# Mutating a nanobody against a Flavobacterium lipocalin-like protein

The target was a lipocalin-like protein from Flavobacterium: MMKKLIVLLSLVFMYSCSSDESQDGMSIDGGYNINAKINPPQWIQGTWIDSKGQIFEFTKSDITCNSYGNLYSAKGEVQYYIIQDEDPEITQTQTDDSYILQYKNSASSKRTYSFVKISDTEIESKGAFKGIYTKK

The starting nanobody, numbered sequentially along its chain, was: QVQLQESGGGLVQPGGSLRLSCAASGFTLSIYAMSWVRQAPGEGREWVSSIDGIGDLTFYAKSVKGRFTIARDNVKNTLYLLMDSLKSDDTAVYYCAKGSPFSLLTFDSWGQGTQVTVSS

All structures and outcomes here were computed, not measured experimentally.

## p.Leu57Tyr, p.Phe59Tyr and p.Pro101Tyr

All told, the candidate with p.Leu57Tyr, p.Phe59Tyr and p.Pro101Tyr was predicted to bind more weakly than the starting design. In CDR2, Leu57 had rested against target Glu77 and Ser109 through Arg111, and Phe59 against target Glu77, Tyr80 and Tyr81. Pro101 in CDR3 had lacked a consistent partner. The mutant could not be placed reliably, leaving the cause unclear.

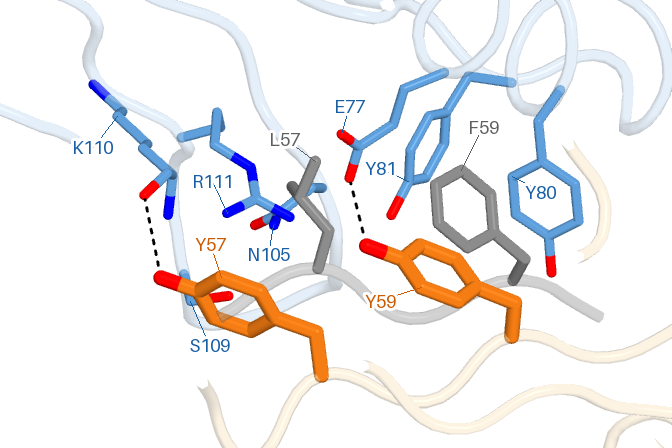
p.Leu57Tyr and p.Phe59Tyr, with old side chains gray, new ones orange and target residues, including Glu77, Tyr80 and Arg111, blue. The close-ups each come from a single predicted structure, whose polar contacts are dashed; the text goes by what most predictions agree on, which may be fewer bonds.

## p.Leu57Phe

The p.Leu57Phe candidate was expected to bind less tightly than the starting design, still the current lead. No dependable binding mode emerged. In this background, a rigid ring may have fitted poorly where leucine had lain against target Glu77 and Arg111.

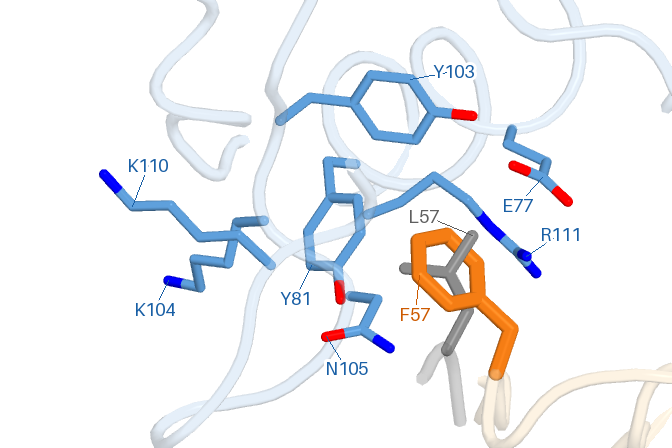
p.Leu57Phe with target Glu77, Tyr81, Asn105, Lys110 and Arg111.

## p.Asp52Phe

The binder received p.Asp52Phe, and the predicted outcome was a decline in binding. Asp52 in CDR2 had touched target Tyr72 and formed a salt bridge with target Arg111, while sitting near the target's like-charged Glu77. The new complex was uncertain, but phenylalanine cannot form that bridge, a plausible reason for the loss.

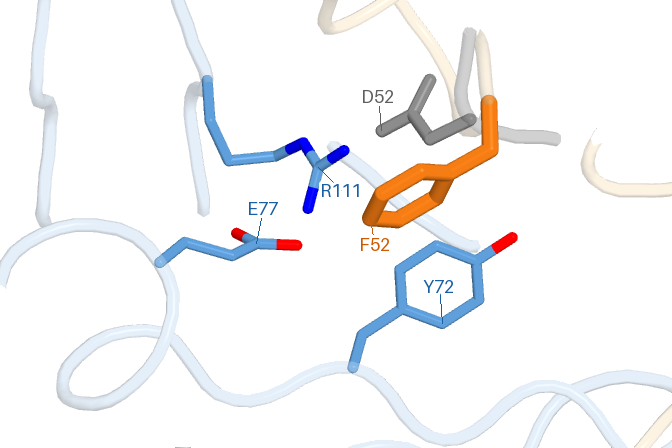
p.Asp52Phe overlaid on the earlier pose, with target Tyr72, Glu77 and Arg111.

## p.Gly53Ser

With p.Gly53Ser, the binder was predicted to hold the target more firmly, and it became the current lead. This CDR2 position kept its backbone hydrogen bond to target Tyr72, and the serine hydroxyl added a bond to the same residue. The unfavorable approach of binder Asp52 to target Glu77 also disappeared. Both effects probably helped.

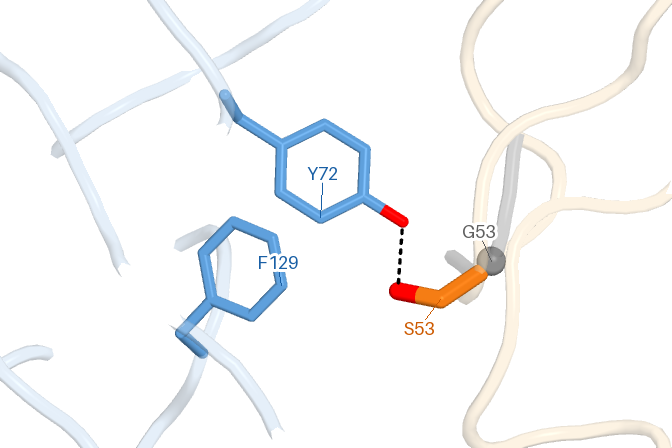
p.Gly53Ser with target Tyr72 and Phe129.

## p.Ala33Gly, p.Asp52Ser and p.Pro101Thr

Overall, p.Ala33Gly, p.Asp52Ser and p.Pro101Thr gave far weaker computed binding than the current lead. Ala33 in CDR1 had only grazed target Asn70 and Tyr72, as Pro101 had target Ser10 and Phe13. Losing the binder's Asp52 salt bridge was the natural suspect, although no trustworthy structure was available to check.

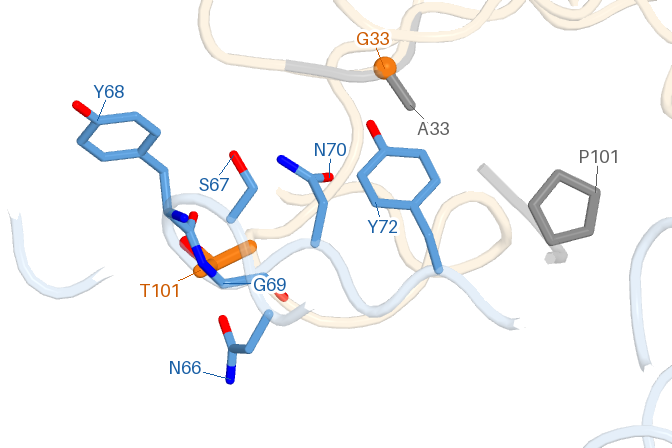
p.Pro101Thr and p.Ala33Gly overlaid on the earlier pose, with target Tyr68, Asn70 and Tyr72.

## p.Ile31Arg, p.Asp56Gly and p.Phe102Leu

The candidate carrying p.Ile31Arg, p.Asp56Gly and p.Phe102Leu was expected to bind much less tightly than the current lead. Ile31 in CDR1 had contacted target Tyr68 and Asn70, Asp56 in CDR2 had shared a backbone hydrogen bond with target Lys110, and Phe102 in CDR3 had leaned on target Phe13 and Tyr80. Glycine may have loosened CDR2, or leucine weakened the packing, but the new contacts were unresolved.

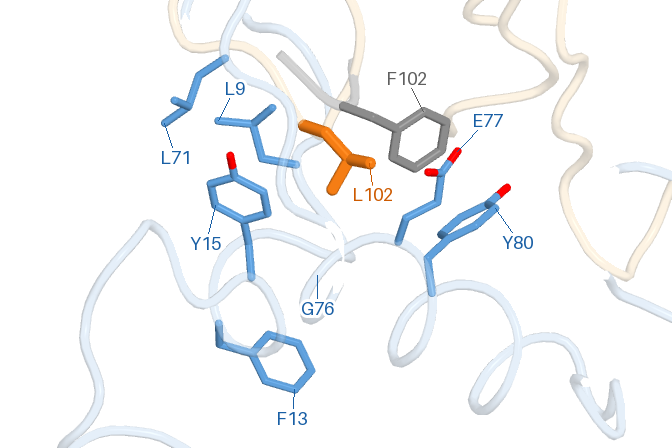
p.Phe102Leu with target Phe13, Gly76, Glu77 and Tyr80.

## p.Asp52Met, p.Ser103Leu and p.Leu105Tyr

The mutations p.Asp52Met, p.Ser103Leu and p.Leu105Tyr were introduced, and predicted binding declined sharply. Methionine removed the charge facing target Arg111. In CDR3, larger side chains replaced Ser103, beside target Leu71, and Leu105, beside target Gly69. Without a credible pose, charge loss and crowding both remained possible explanations.

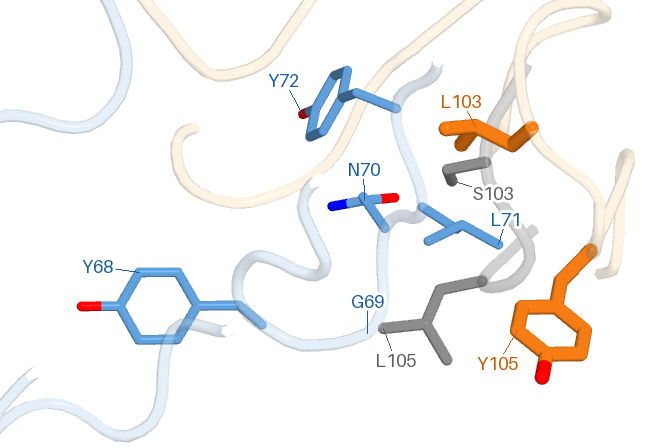
p.Ser103Leu and p.Leu105Tyr with target Tyr68 through Tyr72.

## p.Ile31Arg, p.Gly55Gln and p.Leu57Phe

With p.Ile31Arg, p.Gly55Gln and p.Leu57Phe, the modelled binder held the target far more firmly and became the current lead. Gly55 in CDR2 had made no lasting contact, whereas glutamine's long, polar side chain hydrogen-bonded to target Arg111 and the backbone of target Lys110. Phe57 kept leucine's contacts with target Ser109 through Arg111, trading target Glu77, Tyr81 and Tyr103 for Asn105. Arg31 gave up the packing on target Tyr68 and merely brushed target Asn70.

The nanobody also shifted. Its Ile54 now reached target Tyr72 and Arg111, and its Tyr60 backbone bonded to target Gln84, while its Asp56 and Thr58 lost backbone bonds to target Lys110 and Tyr81, respectively. The shift may explain how Phe57 was accommodated after hurting on its own, though this candidate could not apportion credit.

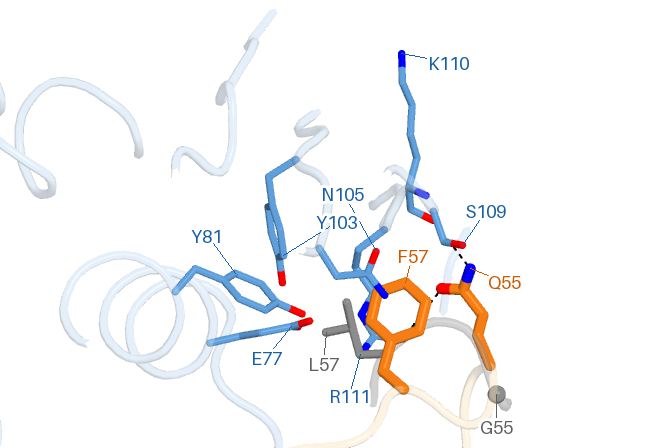
p.Leu57Phe and p.Gly55Gln with target Asn105, Ser109, Lys110 and Arg111.

## p.Asp52Tyr, p.Ile54Phe and p.Gln55Arg

Taken together, p.Asp52Tyr, p.Ile54Phe and p.Gln55Arg made predicted binding far weaker than the current lead's. All three replaced CDR2 residues had contacted target Arg111. Removing an acid and adding a positive charge beside that arginine could have caused repulsion, though the mutant's placement was uncertain.

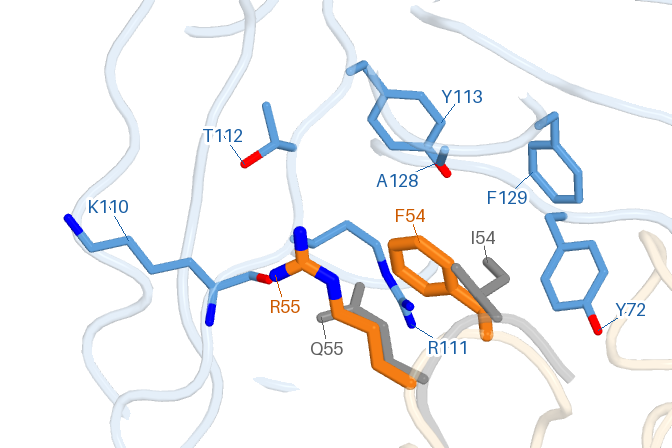
p.Ile54Phe and p.Gln55Arg overlaid on the earlier pose, with target Tyr72, Lys110, Arg111 and Phe129.

## p.Ile54Val, p.Gln55Glu and p.Phe57Met

The candidate with p.Ile54Val, p.Gln55Glu and p.Phe57Met was expected to bind much less tightly than the current lead. No convincing complex emerged. Valine offered less surface to target Tyr72, Arg111 and Phe129, and methionine removed the ring beside target Asn105. Glutamate could pair with arginine, but its side chain could not donate a hydrogen bond to the target's Lys110 backbone. Any of these might have mattered.

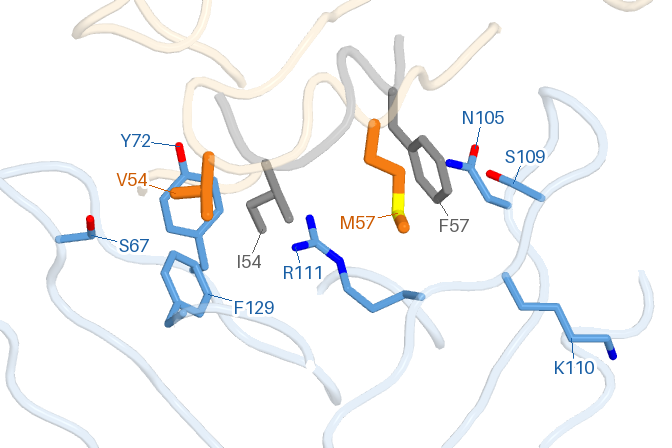
p.Phe57Met and p.Ile54Val with target Tyr72, Asn105, Arg111 and Phe129.

## p.Phe57Leu

The reversion p.Phe57Leu was made, and the result was a steep decline in predicted binding. Leucine still touched target Lys110 and Arg111 but no longer reached Asn105 or Ser109. Binder Phe102 gained contact with target Tyr80, while binder Ser53, Lys62 and Lys65 lost hydrogen bonds. Phe57 therefore mattered in the current lead, perhaps by steadying the shifted pose, even though the starting design had favored leucine.

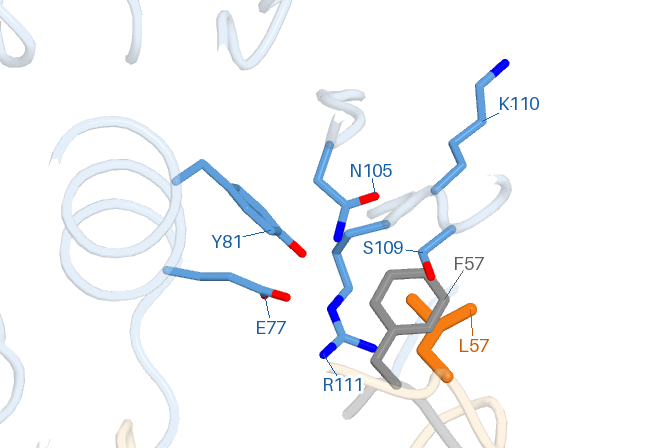
p.Phe57Leu with target Asn105, Ser109, Lys110 and Arg111.

## p.Tyr32Pro, p.Ile54Val and p.Leu104Ile

With p.Tyr32Pro, p.Ile54Val and p.Leu104Ile, the binder was predicted to hold the target far less firmly than the current lead. Tyr32 in CDR1 had lain against target Tyr68, while Leu104 in CDR3 had only skimmed target Val7. Proline may have distorted CDR1, and valine may have thinned the CDR2 packing, but the new arrangement could not be established.

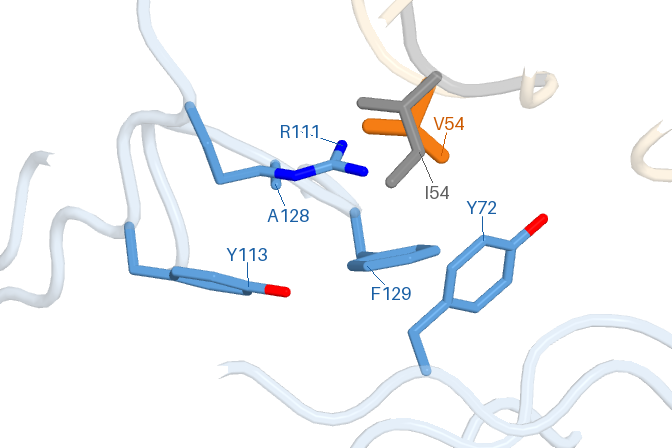
p.Ile54Val with target Tyr72, Arg111 and Phe129.

## p.Ile54Val, p.Phe102Leu and p.Thr106Asn

All told, the candidate with p.Ile54Val, p.Phe102Leu and p.Thr106Asn was computed to bind far more weakly than the current lead. In CDR3, Phe102 had nestled against target Tyr72, Gly76 and Glu77, and Thr106 against target Lys4. Shrinking two hydrophobic side chains plausibly cost packing, although no reliable model showed it.

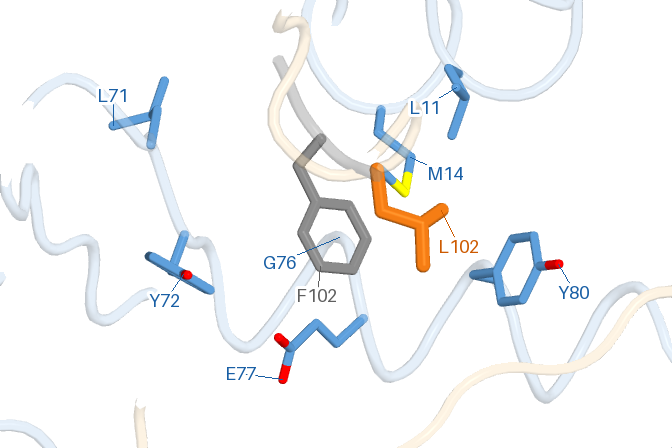
p.Phe102Leu with target Tyr72, Gly76, Glu77 and Tyr80.

## p.Tyr32Thr, p.Ser53Val and p.Leu105Phe

The candidate carrying p.Tyr32Thr, p.Ser53Val and p.Leu105Phe was expected to bind much less tightly than the current lead. The binder moved, and its Thr32 lost tyrosine's contact with target Tyr68. Val53 pressed against target Tyr72 and kept the backbone bond, but lacked serine's hydroxyl bond. Phe105 reached target Phe13, while binder Phe59 and Lys65 lost contacts with target Tyr81 and Gln84, respectively. The added hydrophobic contacts apparently did not cover these losses.

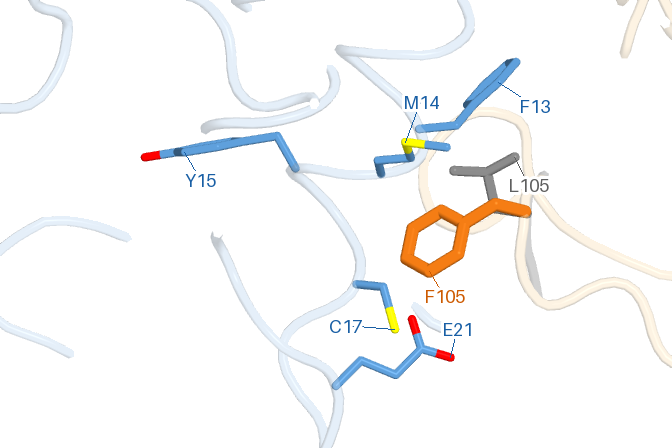
p.Leu105Phe with target Phe13, Met14 and Tyr15, the old binder overlaid on the new pose.

## p.Ile54Trp, p.Pro101Leu and p.Leu105Asp

The binder received p.Ile54Trp, p.Pro101Leu and p.Leu105Asp, and predicted binding improved, making this the current lead. Trp54 kept isoleucine's contacts with target Tyr72, Arg111 and Phe129, extended to target Tyr113 and Ala128, and made a backbone hydrogen bond to target Tyr72. Binder Arg31 and Ser53 gained bonds to target Asn70, while the Ser53 backbone bond to target Tyr72 and a bond from binder Ser100 to target Leu71 were lost.

In CDR3, Leu101 only grazed target Ser10 and Tyr80, and Asp105 target Lys3 and Val7. The broad indole covering a largely aromatic patch was thus a plausible explanation, but it was never tested alone.

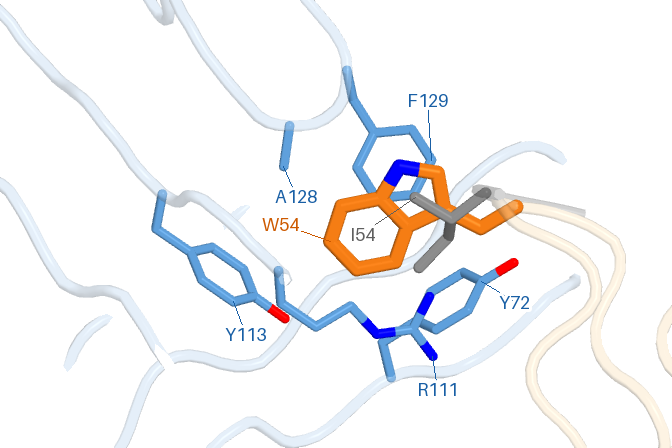
p.Ile54Trp with target Tyr72, Arg111, Tyr113, Ala128 and Phe129.

## The final design and what the predictions favored

The best design carried p.Ile31Arg, p.Gly53Ser, p.Ile54Trp, p.Gly55Gln, p.Leu57Phe, p.Pro101Leu and p.Leu105Asp. It was predicted to bind far better than the start, with a confidently modelled interface.

Its sequence was: QVQLQESGGGLVQPGGSLRLSCAASGFTLSRYAMSWVRQAPGEGREWVSSIDSWQDFTFYAKSVKGRFTIARDNVKNTLYLLMDSLKSDDTAVYYCAKGSLFSLDTFDSWGQGTQVTVSS

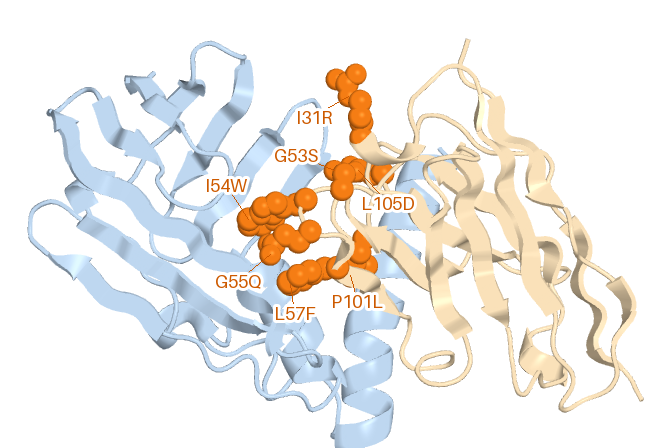
The final complex, with the target pale blue, the binder pale orange and side chains that differ from the start as orange spheres.

The predictions favored a CDR2 built around target Tyr72 and Arg111. That meant an aspartate at binder position 52 for the salt bridge, a small hydroxyl at 53, and phenylalanine at 57 once the pose had shifted. A broad aromatic at 54 and a hydrogen-bonding amide at 55 also fitted, although both arrived alongside other mutations.

Around this core, binder Phe59 and Phe102 laid aromatic rings against the target helix carrying Glu77, and CDR1 backbone groups bonded to target Asn70. In the framework, the Tyr60 backbone bonded to target Tyr80 and Gln84, while Lys62 and Lys65 supplied positive charges for target Asp85 and Glu86.

The predictions argued against replacing binder Asp52, since every candidate that did so fared worse. More tentatively, because they were tested only in combinations, they disfavored valine at 53 or 54, a charge at 55, leucine at 102 and removal of the binder's Tyr32.